# A nanobody interface with an anti-sigma factor antagonist

The starting design is a 119-residue nanobody modelled against a largely helical face of its target, an anti-sigma factor antagonist.

Target sequence: MEAASRTGTPRVSRADRLSVETRPGRGPGTVVLTLDGELDHDTAEPLRDALETHSGVGRVVVDCSGLQFCDSTGLNLLLRARLRLLAAGGHVDLTGLRSPVDRIFEITGALKVFRVYEDVDAALAAPEA

Starting nanobody: EVQLVESGGGLVQAGGSLRLSCAASGFTVSEYVMGWYRQAPGKQRVVVASIISEDLILYANSVKGRFTISRDNAKNTVYLQMNSLKPEDTAVYYCARFKISGNGFSLSWGQGTQVTVSS

The two are predicted to dock like this:
Amino acid sequence: MEAASRTGTPRVSRADRLSVETRPGRGPGTVVLTLDGELDHDTAEPLRDALETHSGVGRVVVDCSGLQFCDSTGLNLLLRARLRLLAAGGHVDLTGLRSPVDRIFEITGALKVFRVYEDVDAALAAPEA
Amino acid sequence: EVQLVESGGGLVQAGGSLRLSCAASGFTVSEYVMGWYRQAPGKQRVVVASIISEDLILYANSVKGRFTISRDNAKNTVYLQMNSLKPEDTAVYYCARFKISGNGFSLSWGQGTQVTVSS
Repeated sequence: MEAASRTGTPRVSRADRLSVETRPGRGPGTVVLTLDGELDHDTAEPLRDALETHSGVGRVVVDCSGLQFCDSTGLNLLLRARLRLLAAGGHVDLTGLRSPVDRIFEITGALKVFRVYEDVDAALAAPEA
Repeated sequence: EVQLVESGGGLVQAGGSLRLSCAASGFTVSEYVMGWYRQAPGKQRVVVASIISEDLILYANSVKGRFTISRDNAKNTVYLQMNSLKPEDTAVYYCARFKISGNGFSLSWGQGTQVTVSS
């Protein structure tokens, strides 16, 4: 494939309702994934692909500030990515969770297992744990 | 009609065990995120354990290693095995179904079952 390359990683969307943008974070081994739209069983593939691509980095920060919906498939995907990175000594952190998505994380207990920040700047400024 | 009926609570000495059951009707438990929650007197109801999928289960740190959530799909029932019970575990325990459909969220609760752990 020869693409007219723009800066950053090309987005691949299997559904019109979710976009995932990848950019580097601060320092080596940190990647920021920015979500926009709705995450469910029909739209999960771009996020699954991005998380698999970066499963070897030290830290993935998922910016959820544009995430308007998340079902159990989306929740499962993020939790499994967290376990996978943690087993390799890394982390998946969340930022910008807002209603109603934060309620799904809260009522399932998932909110307490992630490191959660107000926004990407706060997450990138935090000391590595 | 969705119904969740908790049972198995009671009075038990510290260090003891109880098995809570949640009999569900009106839906199939394997199709939903299911959880156990508890509410101590004067406190907010908090999650204790959740089954997100068969091999993805979350526990509150305070019960990890002591409690086990499981389900029996043939009986349409969710269980909470509680071992090494502490007085701090005293609470009303609720079974819950989490449903995400269309653009909405809903949480269905049972009536709860009292667990009292004496020192």

Every structure here is computed, as is every gain, loss or tie; none is measured. Numbering runs sequentially along each chain and follows no antibody scheme.

The binder's CDR2 sets Ile52, Leu56 and Leu58 against a patch around target Leu75 and Leu79, while its Ser53 and Asp55 make polar contacts with the neighbouring target pair Asn76 and Arg80. CDR3 covers target Phe69 and Ile104, and the binder's framework Tyr37 meets target Ile107. Each round modifies the best design so far, called the parent.

## The three binding loops

Round 1 makes V33T in CDR1, where the valine only grazes target Ser72 and Thr108. Carrying V33T, the binder is predicted to attach far less firmly, and the parent stays. No reliable pose emerges. Threonine is about the size of valine, so its hydroxyl is the likely liability.

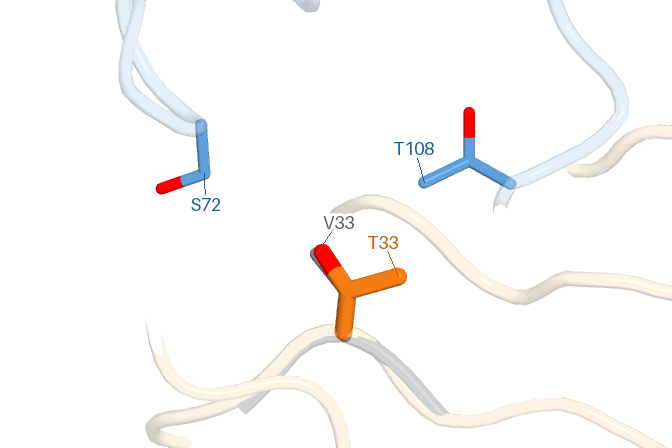
V33T beside target Ser72 and Thr108, with the old side chain gray, the new one orange and target residues blue. Each close-up shows one of several predicted models, with close polar atoms joined by dashes; the text follows the consensus of the predictions, so the two can differ.

Round 2 combines D55S, L56V and N103D. Binder Asp55 forms a salt bridge with target Arg80, Leu56 rests on target Asn76, Leu79 and Arg80, and Asn103 brushes target Phe69. The model suggests that the set leaves affinity lower than before, and it is dropped. The binder's placement is uncertain. Losing charge and bulk near target Arg80 could matter, but no substitution can be singled out.

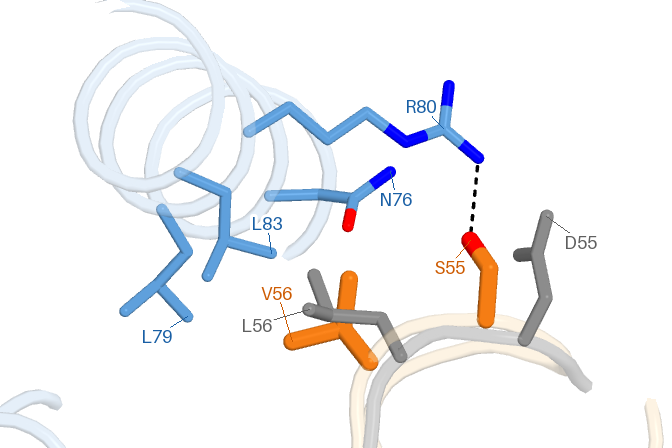
L56V and D55S near target Asn76, Leu79, Arg80 and Leu83.

Round 3 makes F105T in CDR3, replacing a ring that lies against target Ile104. With F105T in place, the modelled binder roughly matches the parent, which is retained. The threonine only skims target Arg103 and Ile107. In the framework, Val47 gains contact with target Thr108 while Tyr37 loses its packing against target Ile107. The ring seems dispensable here.

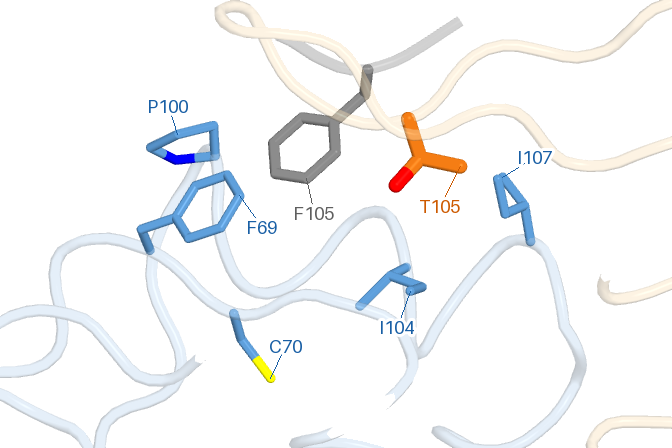
F105T with target Phe69, Pro100, Ile104 and Ile107.

Round 4 makes V33I, again at the valine lying loosely by target Ser72 and Thr108. The prediction is that V33I makes the nanobody bind better, and this design becomes the parent. Isoleucine packs against both residues, and binder Leu58 picks up target Gly109. Together with round 1, this suggests a small gap best filled by a nonpolar group.

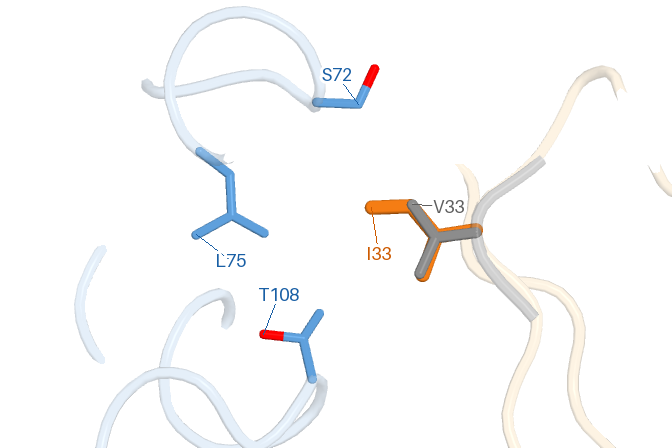
V33I with target Ser72, Leu75 and Thr108.

## Around target Arg80 and Phe69

Round 5 combines S53F, D55E and G102A. Binder Ser53 hydrogen-bonds to target Asn76 and Arg80, Asp55 pairs with that arginine, and Gly102 in CDR3 grazes target Phe69. The expected effect is that binding gets much weaker, so the parent stands. Phe53 leans on target Asn76 without hydrogen bonds, Glu55 loses the salt bridge, and Ala102 remains peripheral. Binder Ile52 also loses its packing against target Leu75, Leu79 and Thr108. Disruption of CDR2 is a plausible cause, though the individual effects are unresolved.

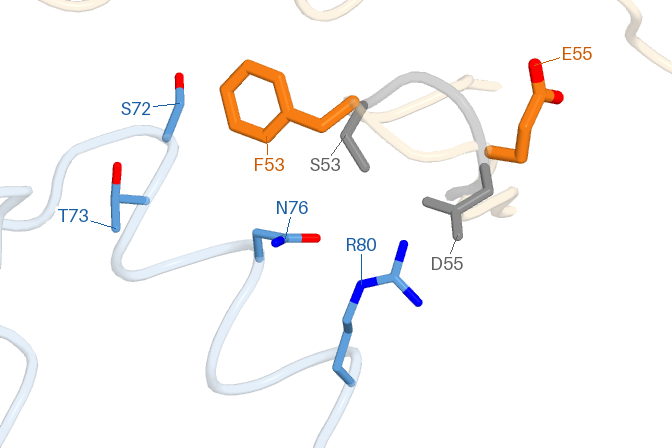
S53F and D55E with target Ser72, Thr73, Asn76 and Arg80.

Round 6 pairs S50T with I100V. Ser50 in CDR2 hydrogen-bonds to the backbone of target Thr108, and Ile100 in CDR3 contacts target Phe69, Asp71 and Ile104. Carrying both, the binder is predicted to attach less firmly, and the pair is set aside. Thr50 keeps the bond and adds packing against target Thr108, whereas Val100 holds no steady contact. The shorter side chain is the likelier cause.

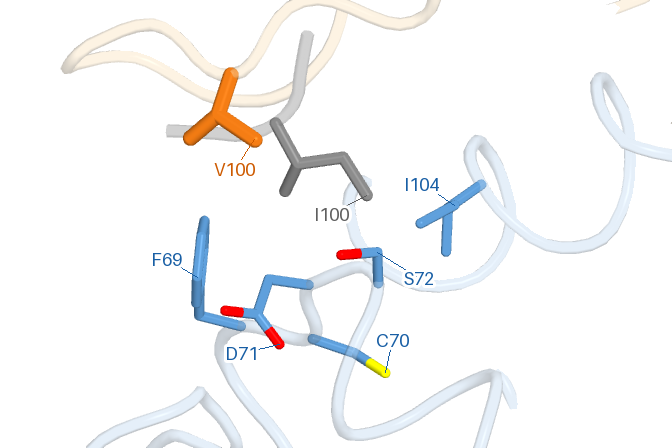
I100V with target Phe69, Asp71, Ser72 and Ile104.

Round 7 changes the same isoleucine alone, with I100L. The model suggests that affinity ends up lower, and the parent is kept. Leucine reaches target Asp71 and Ile104 but misses Phe69, and binder Leu58 loses target Gly109. Since leucine and isoleucine are isomers, shape probably matters here as well as volume.

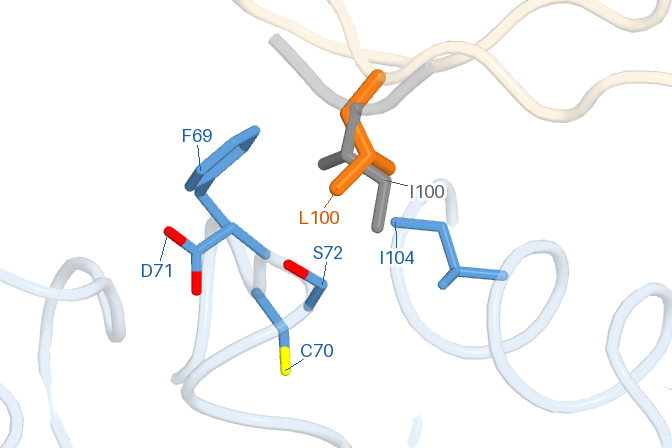
I100L with target Phe69, Asp71, Ser72 and Ile104.

Round 8 combines L58T, I100Y and S101Y. Binder Leu58 lies against target Leu79, Gly109 and Ala110, Ile100 occupies its site by target Phe69, and Ser101 brushes that ring. With these in place, the binder is predicted to fall far short of the parent, which stays. The complex cannot be placed reliably, so contacts offer no explanation. Lost hydrophobic packing and crowding by two tyrosines are both possible.

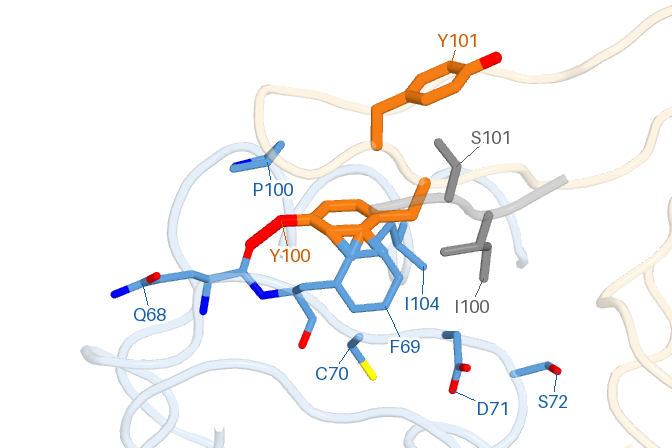
I100Y and S101Y with target Gln68, Phe69, Asp71 and Ile104.

Round 9 makes D55S alone, removing the charged partner of target Arg80. By prediction, D55S makes the nanobody bind worse, and aspartate stays. Serine still hydrogen-bonds to the arginine, but a neutral hydroxyl apparently cannot replace the attraction between opposite charges.

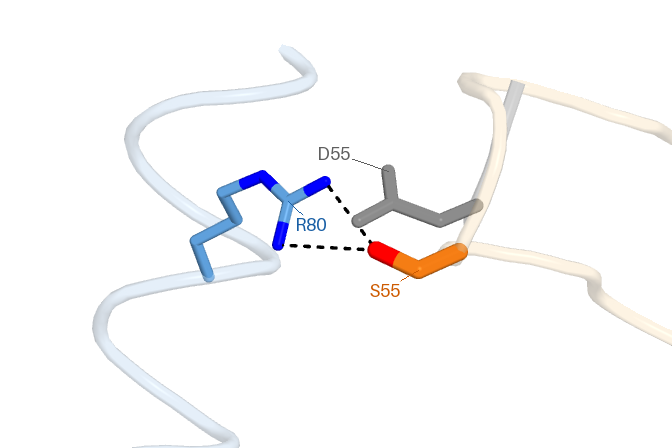
D55S beside target Arg80.

## CDR3 and the surface around target Ile104

Round 10 combines I100M, G104Y and F105I. Binder Ile100 contacts target Phe69, Asp71 and Ile104, Gly104 skims target Phe69 and Pro100, and Phe105 rests on target Arg103 and Ile104. The expected effect is that binding gets neither much stronger nor much weaker, and the parent remains. Met100 preserves the old contacts, Ile105 adds target Ile107, and Tyr104 finds no lasting partner. Binder Asn103 gains a hydrogen bond to the backbone of target Gln68 and packing against target Pro100. Extra contacts alone need not improve a prediction.

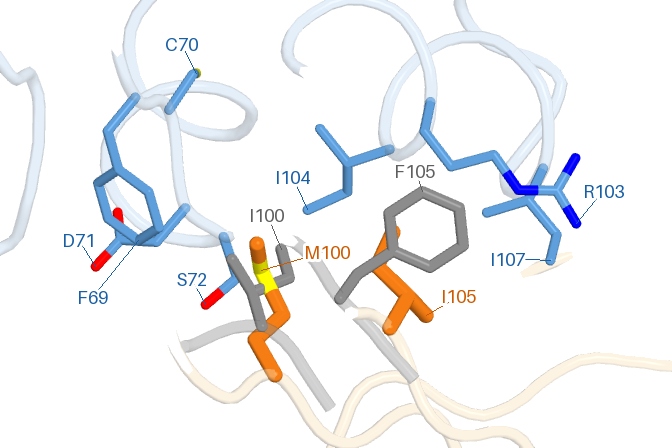
I100M and F105I with target Phe69, Asp71, Arg103, Ile104 and Ile107.

Round 11 pairs S50T with I100F, changing the serine bonded to target Thr108 and the isoleucine beside target Phe69. Carrying both, the binder is predicted to attach far more firmly, and it becomes the parent. Phe100 spans target Phe69, Asp71, Ser72 and Ile104. Thr50 packs against target Thr108 as binder Ile33 and Ile52 give up that contact, and binder Val47 reaches target Gly109. This design differs from that of round 6 only at binder position 100, so phenylalanine is clearly favored over valine, probably because its broad ring covers the site. The contribution of S50T is not isolated.

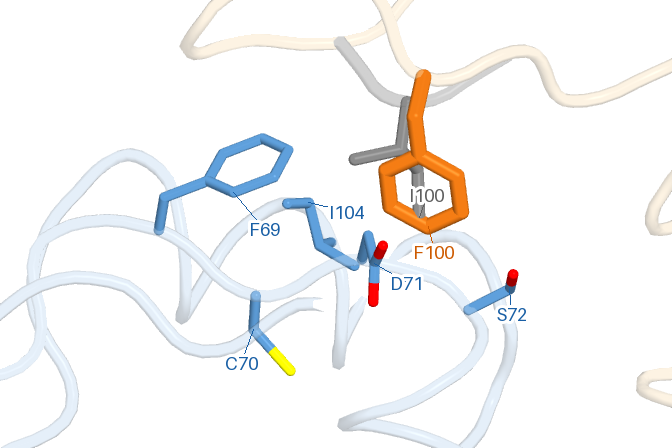
I100F with target Phe69, Asp71, Ser72 and Ile104.

Round 12 makes F100M and F105W, replacing that ring and the one lying against target Arg103, Ile104 and Ile107. The model suggests that the pair leaves affinity lower, and it is dropped. Met100 retains only target Phe69, while Trp105 contacts target Asp71, Ser72, Ile104 and Ile107. Binder Tyr37 and Phe98 each lose some packing. The bulky tryptophan may intrude on its neighbours, though losing Phe100 could equally be responsible.

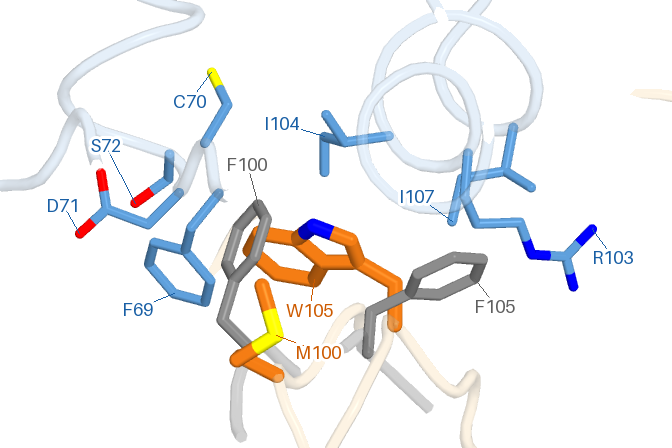
F105W and F100M with target Phe69, Asp71, Ser72, Ile104 and Ile107.

## The Asn76 to Arg80 helix and the target's loops

Round 13 makes L56H, where the leucine rests on target Asn76, Leu79 and Arg80. With L56H in place, the modelled binder greatly underperforms the parent, which is kept. Histidine still packs against the helix and hydrogen-bonds to target Asn76 and the Arg80 backbone. However, binder Ser53 and Asp55 both lose their bonds to that arginine. The new interactions seem to displace more valuable ones.

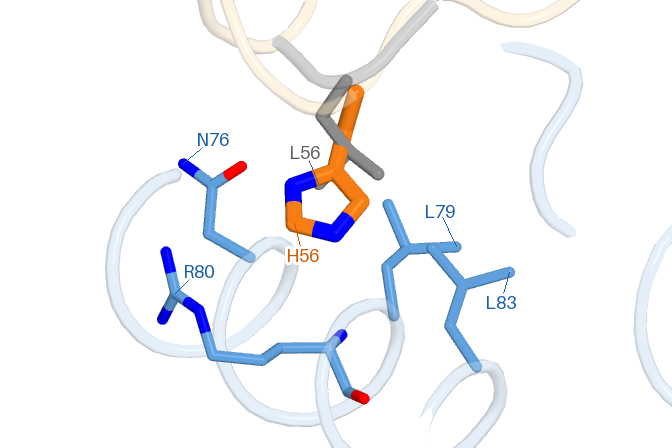
L56H with target Asn76, Leu79, Arg80 and Leu83.

Round 14 makes S53Y at the serine bonded to target Asn76 and Arg80. The prediction is that S53Y makes the nanobody bind worse, so serine stays. Tyrosine lies against target Asn76 with neither bond, and binder Ile52 and Leu56 lose some packing. As in round 5, a large ring here appears to unsettle CDR2.

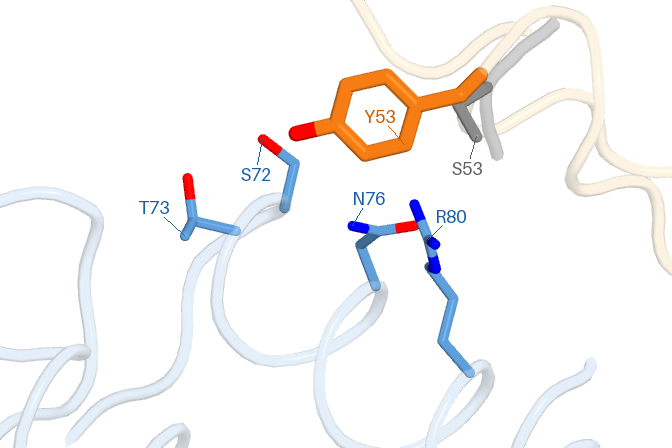
S53Y with target Ser72, Thr73, Asn76 and Arg80.

Round 15 combines L56I, F98L and N103R. Binder Leu56 contacts target Asn76, Leu79 and Arg80, Phe98 in CDR3 covers target Ile104, Ile107 and Thr108, and Asn103 grazes target Phe69 and Pro100. The expected effect is that binding gets stronger, and all three pass into the parent. Ile56 keeps target Leu79 and Arg80, Leu98 only skims target Thr108, and the binder's new Arg103 forms a salt bridge with target Glu38. That bridge may outweigh the lost packing, but none of the three is tested alone.

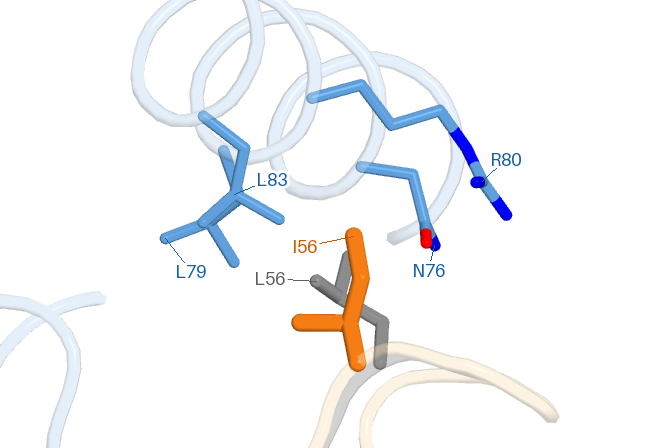
L56I with target Asn76, Leu79, Arg80 and Leu83.

Round 16 makes G102K, where the glycine lightly touches target Phe69. Carrying G102K, the binder is predicted to attach about as firmly, and the parent is retained. Lysine is just as peripheral. Binder Phe105 regains target Ile107, while binder Arg103 loses its bridge to target Glu38. Either these changes offset each other or the bridge contributes little.

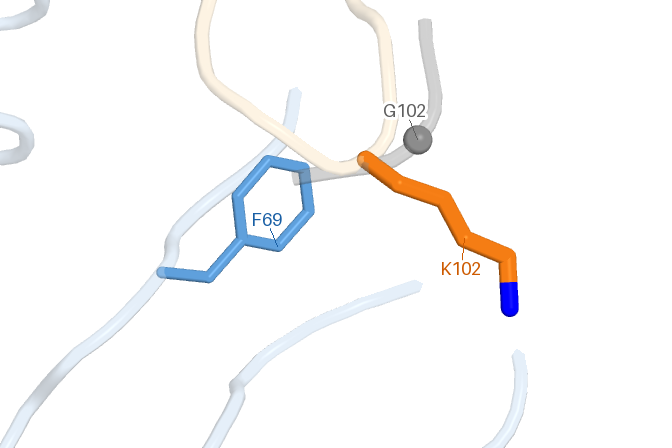
G102K beside target Phe69.

## The whole interface

The best design comes from round 15 and carries V33I, S50T, L56I, F98L, I100F and N103R. It is predicted to bind far better than the start, with a confidently modelled interface.

Final nanobody: EVQLVESGGGLVQAGGSLRLSCAASGFTVSEYIMGWYRQAPGKQRVVVATIISEDIILYANSVKGRFTISRDNAKNTVYLQMNSLKPEDTAVYYCARLKFSGRGFSLSWGQGTQVTVSS

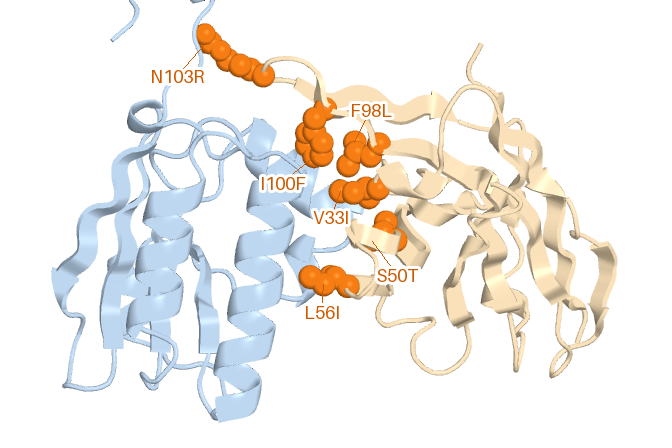
The final complex, with the target pale blue, the binder pale orange and side chains that differ from the start as orange spheres.

The predictions favor a close-fitting hydrophobic surface on the binder: isoleucine at 33 against target Ser72, phenylalanine at 100 against target Phe69 and Ile104, and aliphatic residues at 52, 56 and 58 around target Leu79. Binder Tyr37 and Thr50 add hydrogen bonds to the target backbone at Ile107 and Thr108.

They also favor keeping the small Ser53 and the negatively charged Asp55 bonded to target Arg80. An arginine at binder position 103 facing target Glu38 may help, on weaker evidence, and binder positions 102 and 105 tolerate some variation. The binder changes to avoid are a polar threonine at 33, aromatic rings at 53, loss of charge at 55, histidine at 56, and side chains at 100 that fall short of target Phe69.